Biochemist: Our target is the NfeD-like C-terminal domain-containing protein from a Chloroflexota bacterium, and the binder is an antibody Fv. H: and L: mark the binder's heavy and light chains, numbered straight along each chain, and a residue without a prefix is the target's.
Target sequence: MLRQAESSESFSLQDMVGSTGRVSVAIPANKFGTVMISFAGASHNMTATADDEIAAGKQVKVVSVAGTNLVVTPTSVATNEGARSDA
Starting design: VH: QVHLVQSGSELKKPGASVKVSCKASGYILDWSTFKWVRQAPGQGLEWMGWILRVIGERAYAQGFTGRFVFSLDTSVDTAFLEISSLKTEDTGIYYCATRDPSGDPGYFNFSGDRIVWGRGTLVTVSS VL: QSVLTQPPSASGTPGQSVNISCSGSSSNIGLYSVYWYQQLPGTAPKLLIYRNDERPSGVPDRFSGSKSDTSASLAISGLRSEDEADYYCATKDDDSEIWLFGGGTKLTVL

Predicted starting complex, target first:
Amino acid sequence: MLRQAESSESFSLQDMVGSTGRVSVAIPANKFGTVMISFAGASHNMTATADDEIAAGKQVKVVSVAGTNLVVTPTSVATNEGARSDA
Amino acid sequence: QVHLVQSGSELKKPGASVKVSCKASGYILDWSTFKWVRQAPGQGLEWMGWILRVIGERAYAQGFTGRFVFSLDTSVDTAFLEISSLKTEDTGIYYCATRDPSGDPGYFNFSGDRIVWGRGTLVTVSS
Amino acid sequence: QSVLTQPPSASGTPGQSVNISCSGSSSNIGLYSVYWYQQLPGTAPKLLIYRNDERPSGVPDRFSGSKSDTSASLAISGLRSEDEADYYCATKDDDSEIWLFGGGTKLTVL
């Protein structure tokens, strides 16, 4: 086991929760596609699923991890805040 | 098996508020959404939007971005729809819906994919 | 706003077949899977078809779905009196990331 790489500086898939990216292969509802996620200064091509279908090219956020796969949701959805100002 | 139990009928006056509940029993995935649908008397179905169980992220269809608020209490697996400043045109049946993962804990096995619905909550807004 | 258009009514006699159409656009049916819902009088909607042509467990194979370009169709063969209901198509809208329902089709079995 590479102790230095795995014990002190490695990151789990769970650490990717909250990261953003873009769908590269469309995600059917509760089936698999792929996403390109920006995390720790690098791009990661990951298998992903979602509760609803997400087309290729859509921006997404990682909301959970399911086994070795990411769970994502679109980041471009409308919110109830309507007139929310940017901070 | 997933079952959704919705709160009972509501009779309200214009300007009041109402909070409809949708309690889930059975196994649901952490990343499932609770979806809300309105049906006005004699009319078709309208998607209102959804709330994502795992982090409370919400999306509202156009026309539902003001007085309509989705919320969750994950301690009792209950989704809520609040409607403020009620208008007579808010009269209708309000349904919740969610995914039943067919009892297989493997979220990678999507055979038998199902959407289950609550029985609906009639909200009547009348002077 | 994107719209899914269905005929307001359809009819047939027991044992016949009927098709219910759903017309949309490249931003909805042309891009996303189509779902069909059955609503019996006085009840909540029930999922009948998902992913264009797949049936949930418990839905008889006389119900079938299809999709071509920006249109979808629900076919019901061997009509029975219990099929008398409202039928709705649904799909995702690309612009809003929210689902749409068609206006619904009232099926009468004569």
How does the starting design sit?

Structural biologist: First, a caution: both the poses and the outcomes come from scoring interfaces built by a model, and nothing was measured. In that model, the heavy chain surrounds Asp51. H:Thr33 hydrogen-bonds to it, while H:Lys35 and H:Arg99 form salt bridges there. H:Trp31 packs on Ala66 and Val71, H:Leu52, H:Val54 and H:Ile55 lie on Val63, and H:Phe108 and H:Phe110 cover Phe32. On the light chain, L:Tyr32 and L:Ser33 hold Glu53, L:Asp94 and L:Glu97 pair with Lys58, and L:Trp99 rests on Asp52.

Biochemist: Start with the first heavy-chain loop. True or false: leucine in place of H:Ile28 plus arginine in place of H:Leu29 would boost the binder's affinity for the target.

Structural biologist: True, predicted affinity goes up, and both swaps carry forward. Residue 28 has no steady target contact before or after. H:Leu29 only grazes Asn30, whereas H:Arg29 hydrogen-bonds to it and packs against it. A polar side chain probably suits Asn30 better than a greasy one, though the two swaps aren't separated.

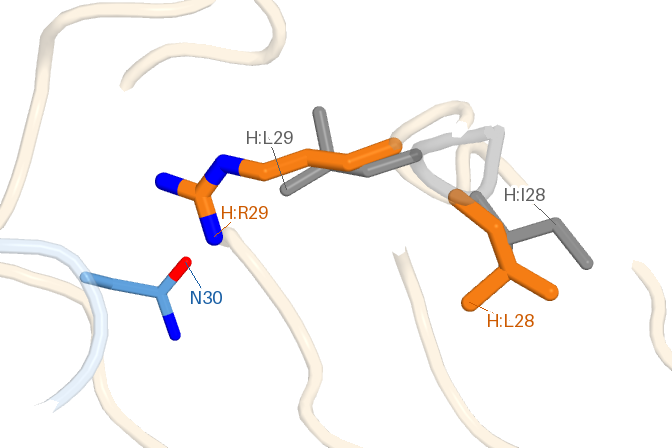
Close-up of arginine in place of H:Leu29 and leucine in place of H:Ile28, with target residue Asn30; old side chains are gray, new ones orange and target residues blue. Dashes in these pictures mark polar contacts in a single prediction; only those that persist from model to model count as bonds in the text.

Biochemist: Now the light chain's first and third loops. If glycine in place of L:Tyr32 and tyrosine in place of L:Asp94 were made, would you call the result a stronger or weaker binder?

Structural biologist: Weaker, by prediction, so the incumbent stays. L:Tyr32 packs on Glu53 and Ala55, and glycine has no side chain to do that. L:Tyr94 picks up contacts with Glu53 and Ala55 and keeps the backbone hydrogen bond to Lys58, but it can't keep the aspartate's salt bridge. The lost charge pair is a likely cost, but the variant can't divide the blame.

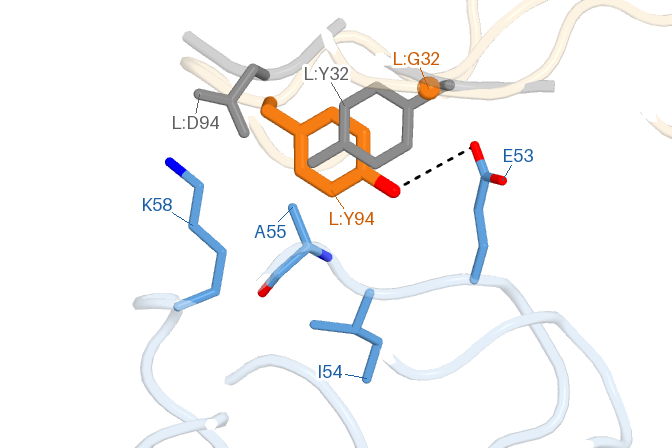
Close-up of tyrosine in place of L:Asp94 and glycine in place of L:Tyr32, with target residues Glu53, Ile54, Ala55 and Lys58.

Biochemist: Is binding gained or reduced with glutamine in place of H:Arg29, lysine in place of H:Ser32 and tryptophan in place of L:Tyr32?

Structural biologist: Reduced, in the model's view, and the incumbent holds. H:Gln29 loses Asn30 altogether. H:Lys32 gains a salt bridge with Asp51, and L:Trp32 keeps the tyrosine's packing on Glu53 and Ala55 while adding Ile54. But the pose shifts: H:Trp31 leaves Ala66 for Ser64, and H:Thr33 stops packing on Asp51. New local contacts may not repay that disturbance.

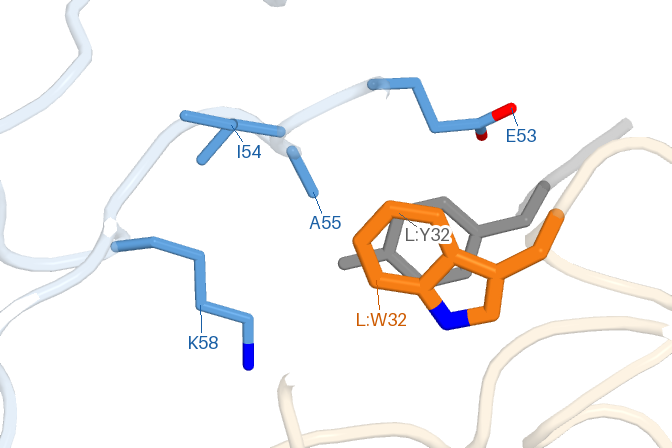
Close-up of tryptophan in place of L:Tyr32, with target residues Glu53, Ile54, Ala55 and Lys58.

Biochemist: On to the third heavy-chain loop. True or false: phenylalanine in place of H:Arg99 and glutamine in place of H:Phe110 would boost affinity.

Structural biologist: False; predicted affinity goes down, and neither swap is kept. H:Arg99 reaches Asp51 and Asp52 with its positive charge, while H:Phe99 merely grazes Asp51. H:Phe110 packs on Asn30, Lys31 and Phe32, and glutamine gives up nearly all of it. H:Lys35 also loses its salt bridge with Asp52. An uncharged ring is probably a poor match for two aspartates, but the H:Phe110 swap may contribute too.

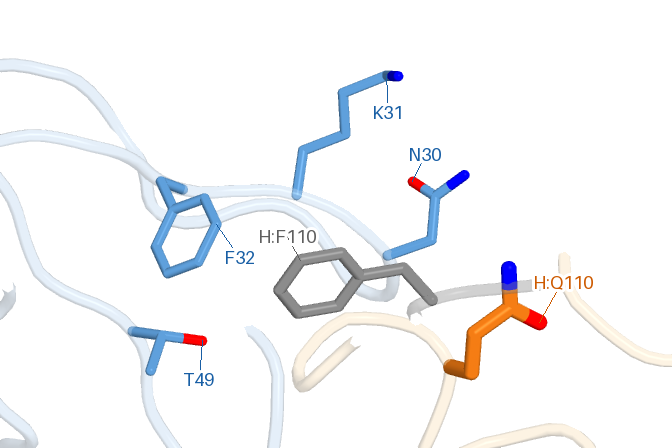
Close-up of glutamine in place of H:Phe110, with target residues Asn30, Lys31, Phe32 and Thr49.

Biochemist: Take three loops at once: threonine in place of H:Ile55, leucine in place of H:Phe108 and isoleucine in place of L:Lys92. Stronger or weaker?

Structural biologist: Stronger, as predicted, and all three become part of the incumbent. H:Thr55 still packs on Val63. H:Leu108 lets go of Phe32. L:Lys92 hydrogen-bonds to the backbone of Glu53, and L:Ile92 packs on that residue instead. L:Trp99 gains a hydrogen bond to Asp52 as the pose shifts. These contacts don't clearly explain the gain, nor show which swap matters.

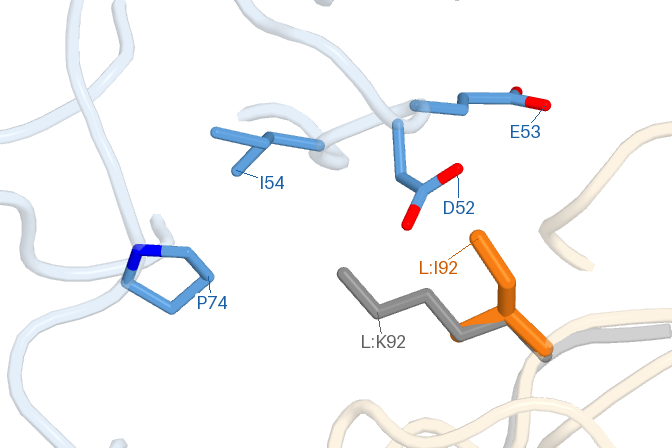
Close-up of isoleucine in place of L:Lys92, with target residues Asp52, Glu53, Ile54 and Pro74.

Biochemist: Is binding gained or reduced with aspartate in place of H:Arg99, glycine in place of H:Leu108 and isoleucine in place of L:Tyr32?

Structural biologist: Reduced, by prediction; the incumbent stays. H:Arg99 bridges to Asp51 and Asp52, but H:Asp99 sets a like charge close to Asp51. Repulsion there is a plausible cause. Residue 108 has no steady contact either way, and L:Ile32 keeps Glu53 but drops Ala55.

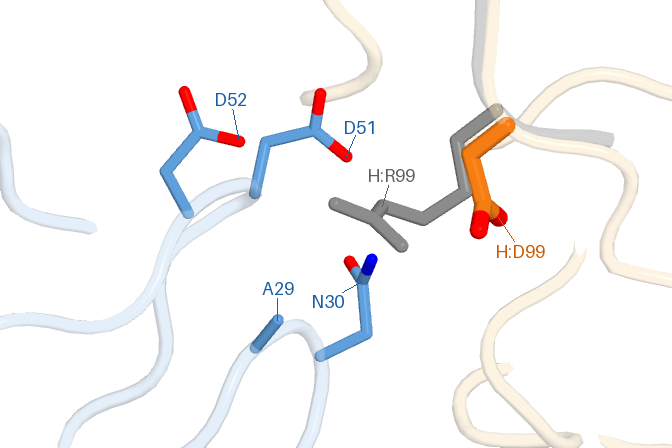
Close-up of aspartate in place of H:Arg99, with target residues Ala29, Asn30, Asp51 and Asp52.

Biochemist: True or false: valine in place of H:Arg99 with histidine in place of L:Tyr32 would boost affinity.

Structural biologist: False; affinity is predicted to fall, and the incumbent is unchanged. H:Val99 only brushes Asp51, with no charge to offer it. L:His32 does better locally, hydrogen-bonding to Glu53 and packing on it, though Ala55 is lost. The missing positive charge on the heavy chain is the likelier cost, but the pair was modelled together.

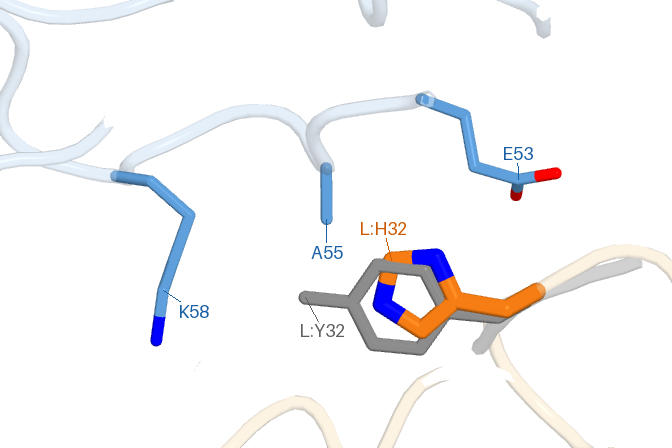
Close-up of histidine in place of L:Tyr32, with target residues Glu53, Ala55 and Lys58.

Biochemist: Back to the first heavy-chain loop. With leucine in place of H:Arg29 and glutamate in place of H:Asp30, is the binder stronger or weaker?

Structural biologist: Neither; it is predicted to be comparable to before, and the incumbent is kept. H:Leu29 loses the hydrogen bond to Asn30, but H:Trp31 now makes one. H:Glu30 keeps the aspartate's hydrogen bond to Ser64. The replacement contact at Asn30 may balance the lost one.

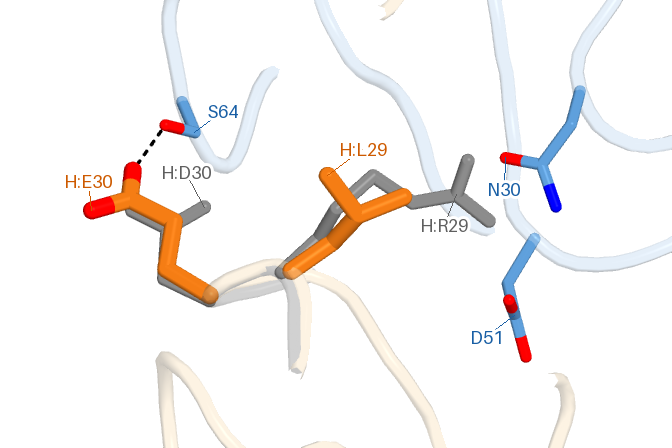
Close-up of glutamate in place of H:Asp30 and leucine in place of H:Arg29, with target residues Asn30, Asp51 and Ser64.

Biochemist: Is binding gained or reduced with glutamine in place of H:Arg99 and isoleucine in place of L:Tyr35?

Structural biologist: Reduced, the predictions say, so neither swap is adopted. H:Gln99 is polar but neutral, and it scarcely meets Asn30 and Asp51. L:Tyr35 only grazes Ala29, and isoleucine loses even that. L:Arg51 also drops its hydrogen bond to the backbone of Ala29. Polarity without charge seems not to be enough at H:99, with the usual doubt about the partner swap.

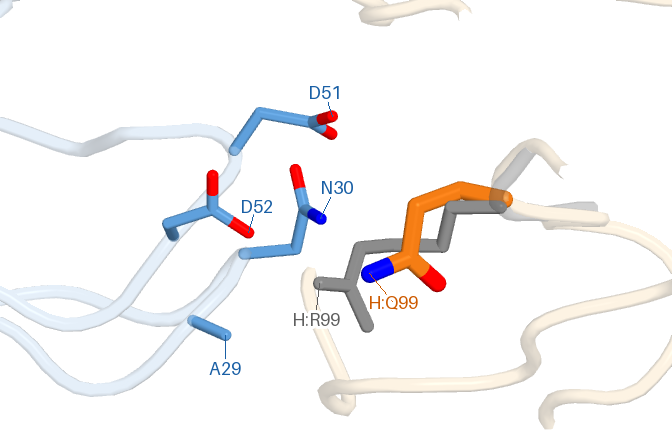
Close-up of glutamine in place of H:Arg99, with target residues Ala29, Asn30, Asp51 and Asp52.

Biochemist: True or false: glutamate in place of H:Asp104 and aspartate in place of L:Glu97, both in third loops, would boost affinity.

Structural biologist: False; affinity is predicted to stay level, and the incumbent remains. H:Asp104 hydrogen-bonds to Asn30, and the longer glutamate does not. L:Asp97 keeps the salt bridge with Lys58 and the packing on Pro74, but loses the hydrogen bond to Ser76. Keeping the negative charge near Lys58 may be what limits the damage.

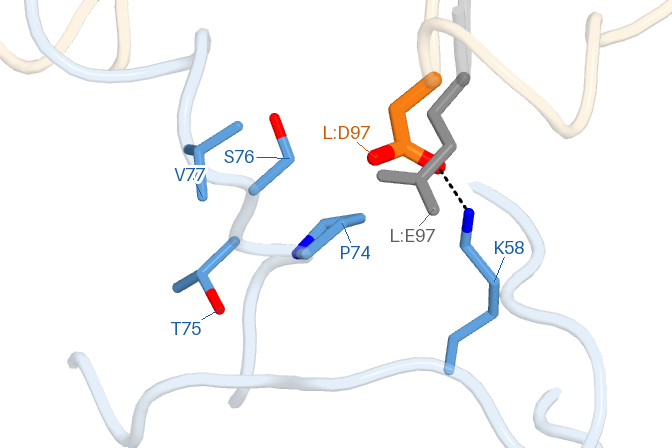
Close-up of aspartate in place of L:Glu97, with target residues Lys58, Pro74, Thr75, Ser76 and Val77.

Biochemist: Suppose threonine replaces H:Arg58, asparagine replaces L:Glu97 and serine replaces L:Trp99. Stronger or weaker?

Structural biologist: Neither; the prediction is level, and the incumbent stays. H:Arg58 had only fleeting contacts with Ala78 and Asn80. L:Asn97 trades the salt bridge with Lys58 for a hydrogen bond and still packs on Pro74. L:Ser99 loses both the packing on Asp52 and the hydrogen bond to it. The contacts alone would suggest a loss, so they don't explain this result.

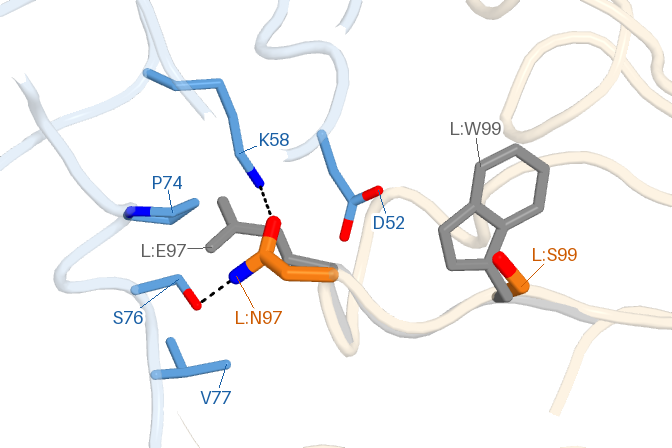
Close-up of asparagine in place of L:Glu97 and serine in place of L:Trp99, with target residues Asp52, Lys58, Pro74, Ser76 and Val77.

Biochemist: Is binding gained or reduced with serine in place of L:Tyr32 and isoleucine in place of L:Tyr35?

Structural biologist: Reduced, and by a large margin in the predictions; the incumbent holds. L:Tyr32 packs on Glu53 and Ala55, while L:Ser32 hardly reaches Glu53. L:Ile35 again has no steady contact, and the pose shifts. Serine is probably too small to fill the tyrosine's place, though L:Tyr35 changed as well.

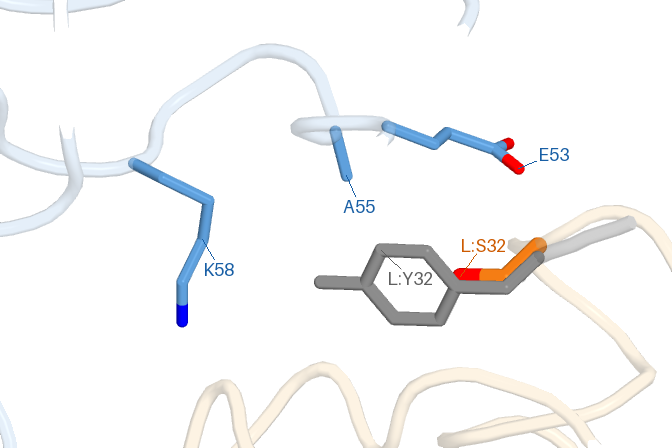
Close-up of serine in place of L:Tyr32, with target residues Glu53, Ala55 and Lys58.

Biochemist: True or false: asparagine in place of L:Glu97 and valine in place of L:Ile98 would boost affinity.

Structural biologist: True, predicted affinity rises, and both swaps join the incumbent. L:Asn97 again hydrogen-bonds to Lys58 and packs on Pro74, giving up the salt bridge and the hydrogen bond to Ser76. Residue 98 touches nothing steadily in either form. H:Arg99 gains packing on Asp51. The contacts don't account for the gain or assign it to one swap.

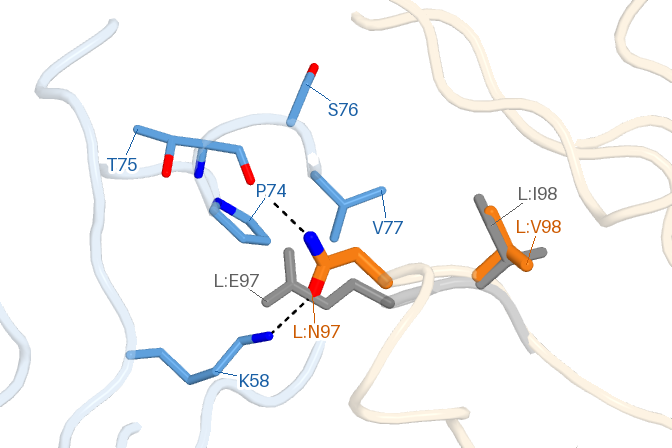
Close-up of asparagine in place of L:Glu97 and valine in place of L:Ile98, with target residues Lys58, Pro74, Thr75, Ser76 and Val77.

Biochemist: With asparagine in place of H:Asp104 and serine in place of L:Trp99, would the binder be stronger or weaker?

Structural biologist: Neither; it is predicted to match the incumbent, which stays. Residue H:104 has no steady contact in either form. L:Ser99 once more loses Asp52, and H:Arg99 stops packing on Asp51 but keeps its other contacts. The tryptophan's contact with Asp52 may simply contribute little.

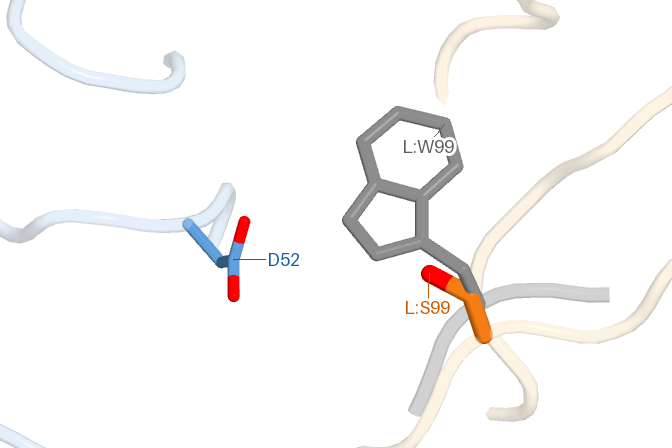
Close-up of serine in place of L:Trp99, with target residue Asp52.

Biochemist: Is binding gained or reduced with phenylalanine in place of H:Leu108, glutamate in place of L:Asn97 and serine in place of L:Trp99?

Structural biologist: Reduced, by prediction, and the incumbent stands. H:Leu108 packs on Phe32 and Thr49, and phenylalanine keeps only Phe32. L:Glu97 regains the salt bridge with Lys58 and the hydrogen bond to Ser76, yet the variant still loses. L:Ser99 came out level in two other combinations, so suspicion falls on the other two swaps, without separating them.

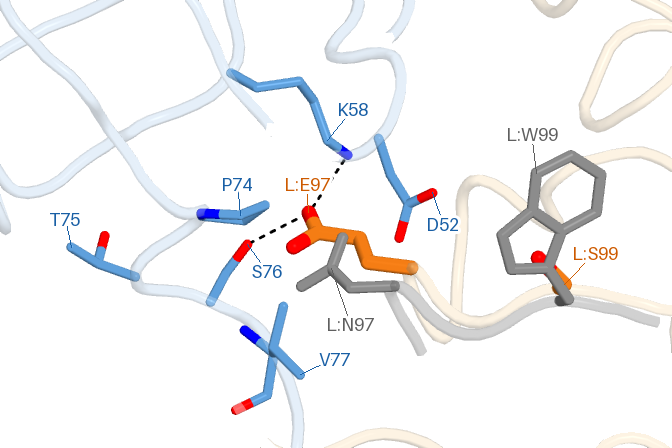
Close-up of glutamate in place of L:Asn97 and serine in place of L:Trp99, with target residues Asp52, Lys58, Pro74, Thr75, Ser76 and Val77.

Biochemist: So which design finishes best?

Structural biologist: The one that brought in L:Asn97 and L:Val98, on top of H:Leu28, H:Arg29, H:Thr55, H:Leu108 and L:Ile92. It is predicted to be far better than the starting design.
Final design: VH: QVHLVQSGSELKKPGASVKVSCKASGYLRDWSTFKWVRQAPGQGLEWMGWILRVTGERAYAQGFTGRFVFSLDTSVDTAFLEISSLKTEDTGIYYCATRDPSGDPGYLNFSGDRIVWGRGTLVTVSS VL: QSVLTQPPSASGTPGQSVNISCSGSSSNIGLYSVYWYQQLPGTAPKLLIYRNDERPSGVPDRFSGSKSDTSASLAISGLRSEDEADYYCATIDDDSNVWLFGGGTKLTVL

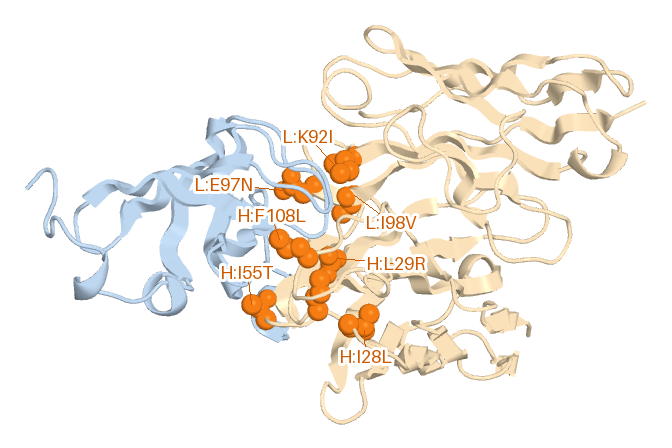
The whole final complex, with the target pale blue, the binder pale orange and the side chains that differ from the start shown as orange spheres.

Biochemist: What, then, does this target want from a binder?

Structural biologist: Above all, the predictions favor a positive charge facing Asp51 and Asp52. Phenylalanine, aspartate, valine and glutamine at H:99 all came out worse, each with a partner swap, so keep the arginine and avoid neutral or acidic replacements. H:Lys35 serves the same pair, though it was never varied.

At L:32, they favor tyrosine against Glu53 and Ala55. Glycine, serine, isoleucine, histidine and tryptophan all sat in losing variants. Small size can't be the whole story, since tryptophan packs well there, and none was tested alone.

Near Lys58, keep L:Asp94 for its salt bridge, with the caveat that it was varied only once, in company. At L:97, asparagine is favored over glutamate, so a second salt bridge isn't clearly needed. At H:108, leucine looks preferable to phenylalanine or glycine, again from combined swaps. Small hydrophobic or threonine side chains suit Val63, and H:Phe110 is worth keeping over Phe32, on the evidence of one paired variant.

H:29 and L:99 look more forgiving: leucine at the first and serine at the second can come out level. Spend changes there before disturbing H:Arg99 or L:Tyr32.